# A nanobody interface on a Desantisbacteria nucleotidyltransferase domain

The surface covered by the binder combined helices, a stretch of strand and neighbouring loops, with aromatic and aliphatic side chains lying among charged ones. It belonged to a nucleotidyltransferase domain-containing protein from Candidatus Desantisbacteria, of which the sequence below may be a single domain. All structures and effects described here were computed, and none was measured.

Target: MKLFEEWQDRNEQGAKILKRCKAVLCDIVPNAELILYGSSARGKIDHESDIDILVLVNTLVDWNLTDTIRNAIYDISLEENVVISTIIREKSLWMSPDYCLLPLYQNINREGVMVK

Starting nanobody: EVQLVESGGGLVQAGDSLRLSCTASGRTLNDYFMAWFRQAPGKEREFVSVIEMSGGNTDYADSVRGRFSISADSAKNTVYLQMNSLKPEDTAVYYCAVIPDYIPGVGLLSRVYFHWGQGTQVTVSS

Computed backbone of the complex, before any changes:
Amino acid sequence: MKLFEEWQDRNEQGAKILKRCKAVLCDIVPNAELILYGSSARGKIDHESDIDILVLVNTLVDWNLTDTIRNAIYDISLEENVVISTIIREKSLWMSPDYCLLPLYQNINREGVMVK
Amino acid sequence: EVQLVESGGGLVQAGDSLRLSCTASGRTLNDYFMAWFRQAPGKEREFVSVIEMSGGNTDYADSVRGRFSISADSAKNTVYLQMNSLKPEDTAVYYCAVIPDYIPGVGLLSRVYFHWGQGTQVTVSS
């Protein structure tokens, strides 16, 4: 994964948005991990394309948690005038053998930015 | 409580068509993906098809592509599976399932889905 501090130096406004997302997520689920991936992680945040984020949690992902996270991120997306595409997974599931061979997992592991 | 109820199963001849329905109650599923899985006797549940309820994006297992068609009616909170050119190999219990986001590859795995219906039997005789 890439260092957040280096990505942030090129993406000050994007880093503010992602830090805001991280703060809200940690209020919902302590120790939530937020990873930026996709084109925004490779370059700069662009209002014409989605901001792709992966949310990893250490608890069961059910209806209530999914809705709570999605609503919170959607509110930020409206206020910041960006589109945020969110994947939510249990960390143990994401780290399992079924995921490790996926192109998406490998791309995130190579190019992703863990938000601090 | 969320409930998923499948219907439309039955006994048919090879070459026939059937249409399955799965209706959700207890919440709207507009922001979710709904999938069909099937399980033949002695086998693991296998992925059949998935649809994004609001966006209409779909995916299919190779074994049913071109023969089966998934569709959604968001107003009725219902997903359909149109099954054409049925074969004896399609004999199974068909289940609907829900996932908040679909990732090709892992979306084939039943264990990533977090809510399931009770199933409806489809039997195709030769």

Numbering runs sequentially along each chain and follows no antibody scheme. Each round was made on, and compared with, the parent sequence, meaning the best design up to that point.

## The helical face and the CDR3 contacts

Round 1 changed binder Arg27 to Tyr in CDR1, and predicted binding was severely impaired. The arginine had lain against target Trp63 and formed a salt bridge with target Asp67, whereas the variant could not be placed reliably. Tyrosine can pack against a ring but has no positive charge, so losing the salt bridge was a plausible cause.

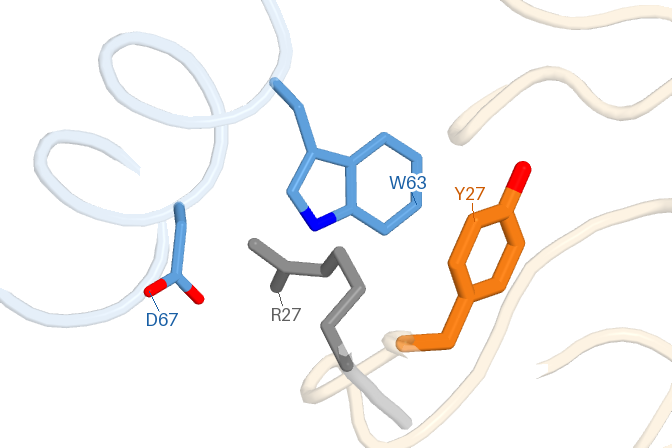
Binder Arg27 to Tyr beside target Trp63 and Asp67, with the old side chain gray, the new one orange and target residues blue. Here and below, any dashes link polar atoms that lie close in one sampled model; a bond that most other predictions lack is treated as absent in the text.

Round 2 paired Ile103 to Met with Val106 to Tyr in the binder's CDR3, a variant expected to bind more weakly than the parent sequence. Methionine kept the contacts with target Ile87 and Leu104 but lost Arg89, while tyrosine added target Leu104 to the valine's partners, Tyr99 and Leu102. Despite some gains elsewhere, hydrogen bonds from binder Tyr32 to target Asp67 and binder Asp101 to target Arg89 disappeared. The longer side chains may have shifted the fit.

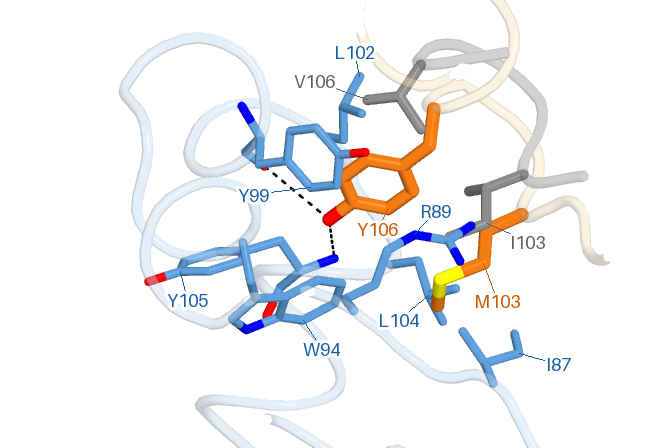
Binder Ile103 to Met and Val106 to Tyr near target Ile87, Arg89, Tyr99, Leu102 and Leu104.

In round 3 the binder carried Pro100 to Val and Ile103 to Val, and its predicted affinity fell sharply. Proline had rested on target Thr66 and hydrogen-bonded through its backbone to Arg70, while isoleucine had covered target Ile87, Arg89 and Leu104. No dependable pose emerged, and either altered loop geometry or reduced packing could have been responsible.

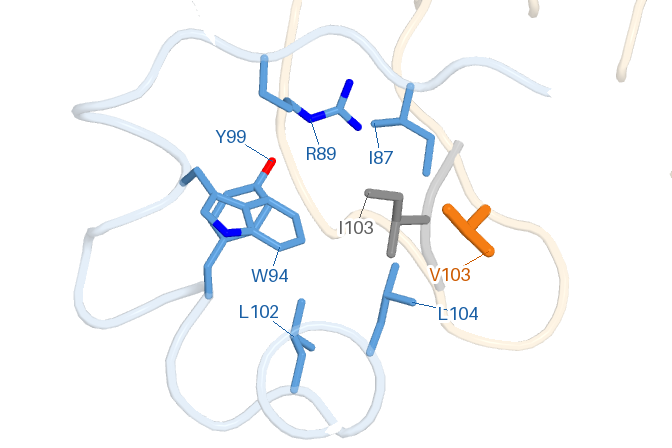
Binder Ile103 to Val, overlaid on the parent pose, near target Ile87, Arg89 and Leu104.

The computed verdict on round 4, binder Tyr32 to Phe, was essentially no change, and the parent sequence was retained. The CDR1 ring still lay against target Trp63 and Thr66, but the hydrogen bond to Asp67 went with the hydroxyl. That bond apparently contributed little.

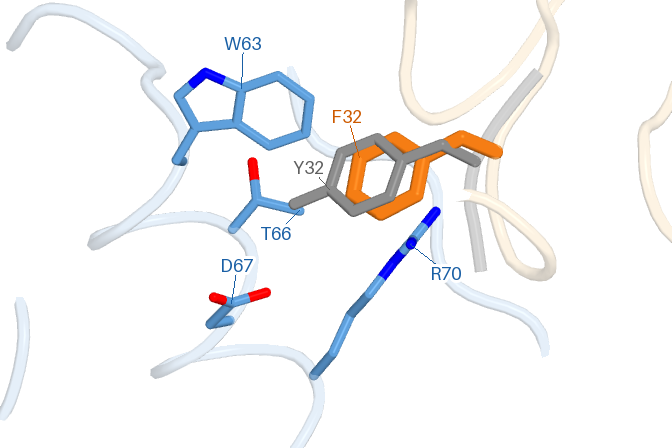
Binder Tyr32 to Phe beside target Trp63, Thr66 and Asp67.

## The two ends of CDR3

With Pro100 to Gly and Val112 to Asp in round 5, the binder was predicted to hold the target more tightly, and both substitutions were carried forward. Glycine gave up the packing on target Thr66 but preserved the backbone bond to Arg70. Aspartate exchanged valine's contact with target Leu93 for packing and a hydrogen bond with Tyr99, while binder Arg111 took over Leu93. Added flexibility or the new polar contact may have helped, but neither substitution was tested alone.

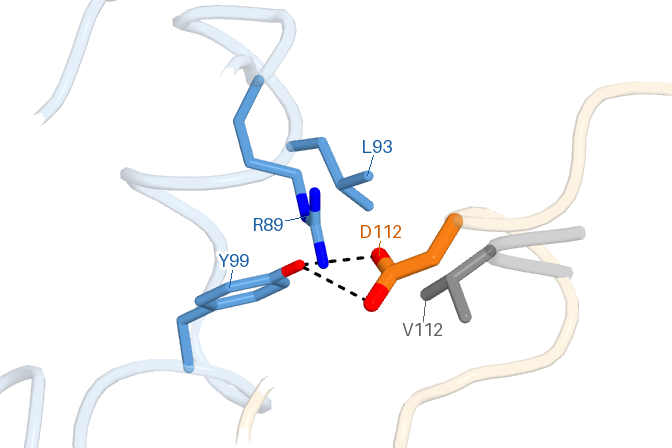
Binder Val112 to Asp among target Arg89, Leu93 and Tyr99.

Round 6 combined binder Asp112 to Asn with Phe114 to Ala, and modelled binding was greatly impaired. The aspartate had engaged target Tyr99, and the phenylalanine had lain over target Asp62 and Trp63. The variant, lacking both a charge and a large ring, had no credible placement, and the two losses could not be separated.

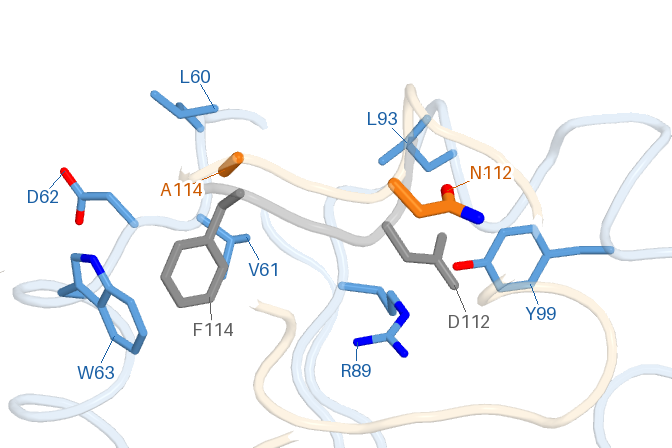
Binder Asp112 to Asn and Phe114 to Ala near target Asp62, Trp63, Arg89 and Tyr99.

The round 7 variant, binder Arg111 to Gln, was expected to bind far more weakly than the parent sequence, and its pose was uncertain. Arginine's packing on target Leu93 in the parent hardly explained so large an effect. In the starting design, however, it had also reached target Ser96 and Asp98, suggesting that its length and charge mattered.

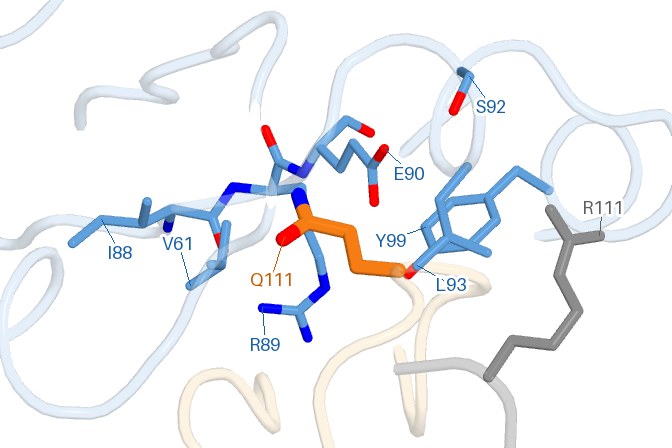
Binder Arg111 to Gln, overlaid on the parent pose, near target Glu90, Ser92, Leu93 and Tyr99.

## The middle of CDR3 and the target strand

When the binder carried Pro104 to Leu in round 8, its predicted affinity rose, and this became the parent sequence. Proline had made no consistent contact, whereas leucine met the target's own Leu104. Binder Val106 gained target Trp94 and Leu104, although binder Ile103 let go of target Arg89 and Leu104. The loop seemed to settle more favorably over this hydrophobic patch.

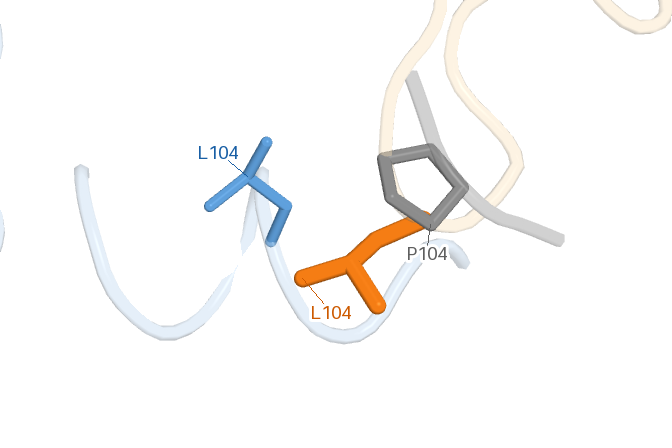
Binder Pro104 to Leu next to the target's Leu104.

For round 9, binder Ile99 to Ser, the computed verdict was much worse binding. Isoleucine had leaned on target Arg89, but serine made no lasting contact. Binder Asp101 lost its backbone bond to that arginine, and binder Val106 moved from target Trp94 and Leu104 to Leu102. The hydrophobic side chain had probably helped support the loop.

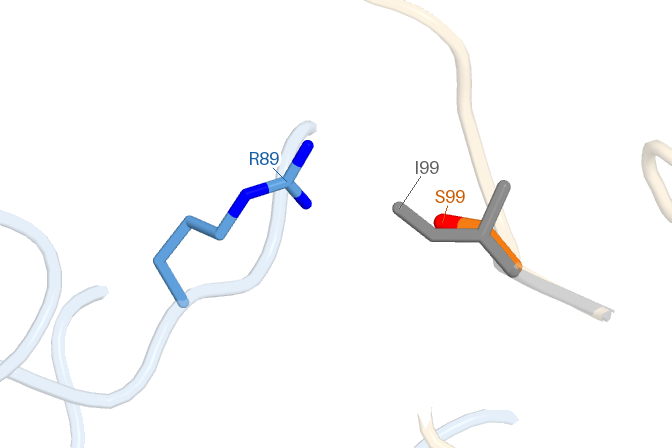
Binder Ile99 to Ser beside target Arg89.

With Tyr102 to Trp in round 10, the binder was predicted to bind much more loosely. Neither ring touched the target consistently, so direct contacts offered no explanation. The backbone bond from binder Asp101 to target Arg89 and the packing of binder Val106 on target Leu104 both vanished, hinting that the larger ring disturbed CDR3.

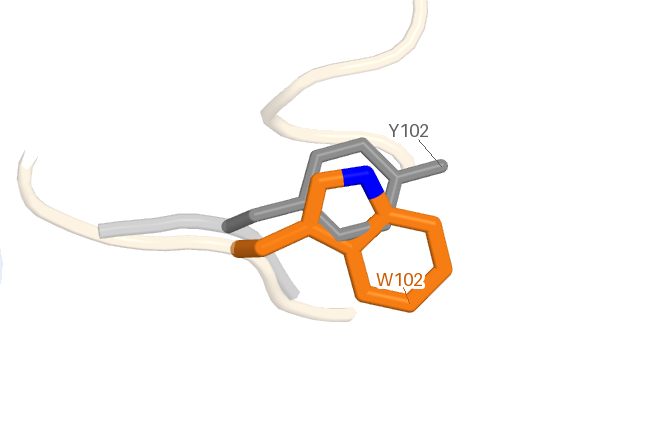
Binder Tyr102 to Trp, with no target residue near enough to be drawn.

Round 11 introduced binder Gly100 to Arg and Asp101 to Ser, leaving predicted binding badly impaired and the pose unresolved. Glycine's backbone had bonded to target Arg70. Aspartate had touched target Ile87 and hydrogen-bonded with Ile88 and Arg89 along the strand. Adding a positive charge and removing a negative one near these target arginines was probably unfavorable, though individual effects remained unknown.

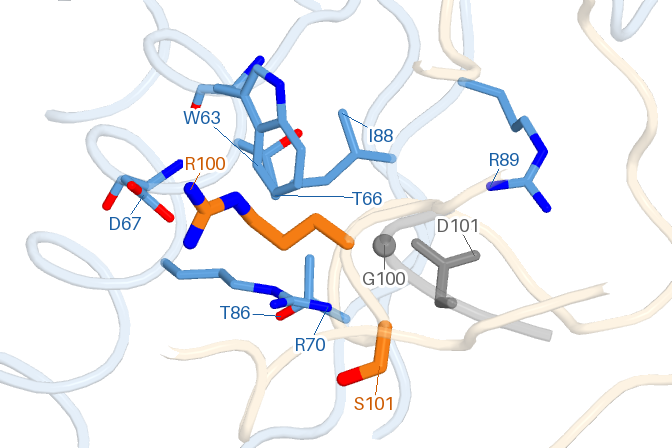
Binder Gly100 to Arg and Asp101 to Ser, overlaid on the parent pose, near target Arg70, Ile88 and Arg89.

## Around target Trp63, Tyr99 and Leu104

The round 12 variant, binder Asp31 to Ala with Val98 to Phe, was expected to bind far less well than the parent sequence. Aspartate in CDR1 had made a backbone bond to target Arg70, and valine at the base of CDR3 had touched target Trp63. Alanine could in principle keep that bond, so crowding by phenylalanine or the lost charge seemed likelier causes, but no trustworthy pose was available to decide.

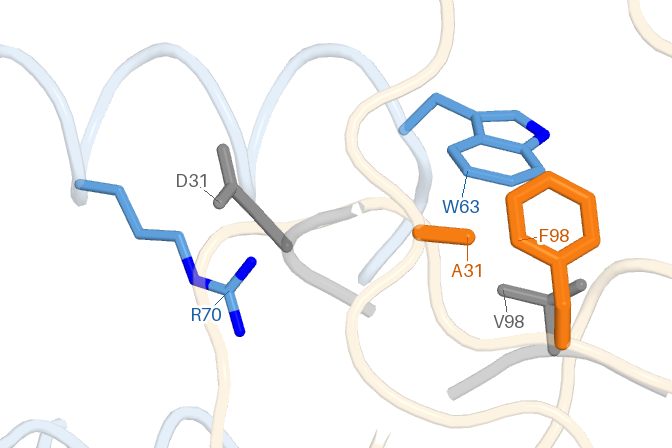
Binder Asp31 to Ala and Val98 to Phe, overlaid on the parent pose, near target Trp63 and Arg70.

When the binder carried Phe114 to Glu in round 13, its modelled affinity dropped steeply and no convincing complex formed. The ring had covered target Val61, Asp62 and Trp63, whereas glutamate would put a negative charge near Asp62. Loss of this packing could account for the alanine result in round 6 as well.

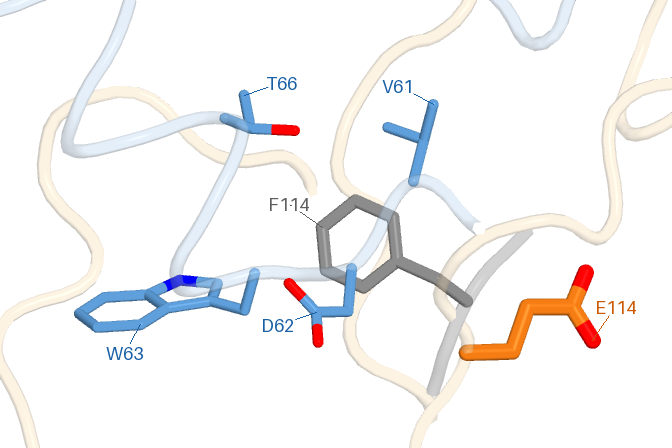
Binder Phe114 to Glu beside target Val61, Asp62 and Trp63.

The computed verdict on round 14, binder Leu108 to Tyr, was improved binding, and the substitution joined the parent sequence. Leucine had lacked a stable partner, but tyrosine packed against target Tyr99 and Leu102 and hydrogen-bonded to the backbone of Asp98. Binder Val106 released target Tyr99, which gained a bond to the backbone of binder Gly107. Binder Ile103 and Arg111 regained target Leu104 and Ser96, respectively. A ring with a polar tip appeared to suit this mixed surface.

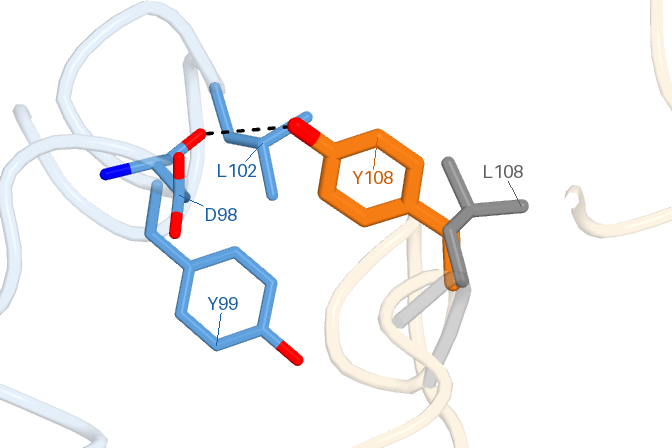
Binder Leu108 to Tyr beside target Asp98, Tyr99 and Leu102.

With Tyr32 to Asn in round 15, the binder was predicted to bind far more loosely and could not be positioned with confidence. Asparagine can hydrogen-bond, but it lacks the ring that had lain on target Trp63 and Thr66. Since phenylalanine had been tolerated, the ring was probably the important feature.

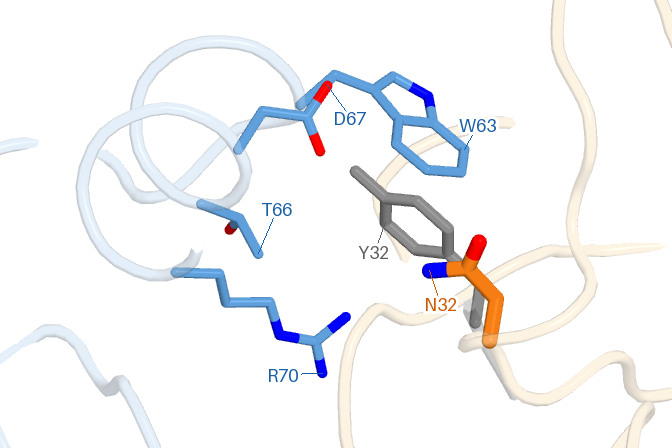
Binder Tyr32 to Asn beside target Trp63, Thr66 and Asp67.

Round 16 changed binder Leu104 to Arg, and predicted binding was heavily impaired. Arginine did not maintain the contact with target Leu104. Binder Asp112 gained packing on target Arg89, but binder Val106 lost target Arg89 and Trp94, and binder Gly107 lost target Tyr99. Given the ordering of leucine above both proline and arginine, this site seemed to favor an uncharged side chain long enough to pack.

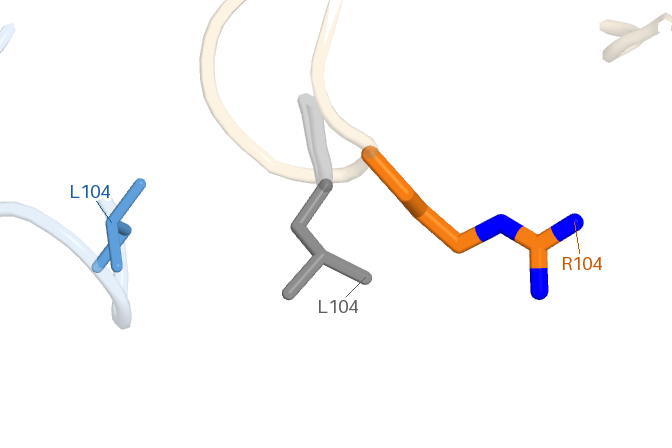
Binder Leu104 to Arg next to the target's Leu104.

## The assembled interface

The best design came from round 14 and carried Pro100 to Gly, Pro104 to Leu, Leu108 to Tyr and Val112 to Asp. It had a confidently modelled interface and was predicted to bind far better than the starting nanobody.

Final nanobody: EVQLVESGGGLVQAGDSLRLSCTASGRTLNDYFMAWFRQAPGKEREFVSVIEMSGGNTDYADSVRGRFSISADSAKNTVYLQMNSLKPEDTAVYYCAVIGDYILGVGYLSRDYFHWGQGTQVTVSS

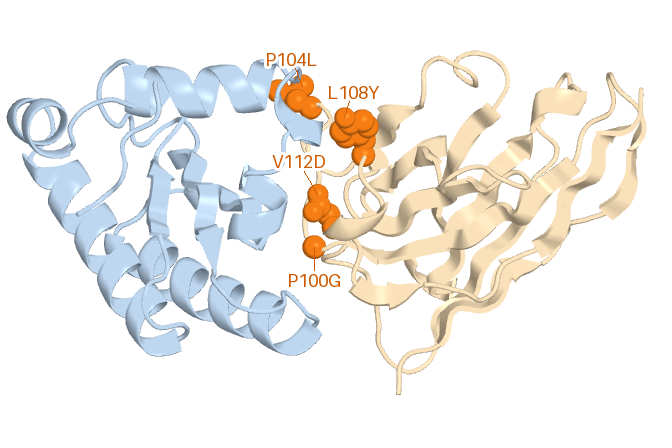
The final complex, with the target pale blue, the binder pale orange and side chains differing from the start as orange spheres.

Around target Trp63, the predictions favored aromatic rings at binder positions 32 and 114, with Arg27 reaching target Asp67. Along the target strand, they favored keeping binder Ile99, Asp101 and Ile103, with Tyr102 as likely loop support. Binder Gly100 and Asp112 were favored as a pair, the aspartate finally engaging target Arg89 and Tyr99. The patch from target Leu93 to Leu104 was best served by an aliphatic side chain at binder 104, tyrosine at 108 and arginine at 111.

The predictions argued against removing those rings or either arginine, placing charge at binder 104 or 114, shrinking Ile99 to a polar residue, or enlarging Tyr102. Bulkier residues at binder 98, 100 and 106 also fared poorly, though only alongside other substitutions.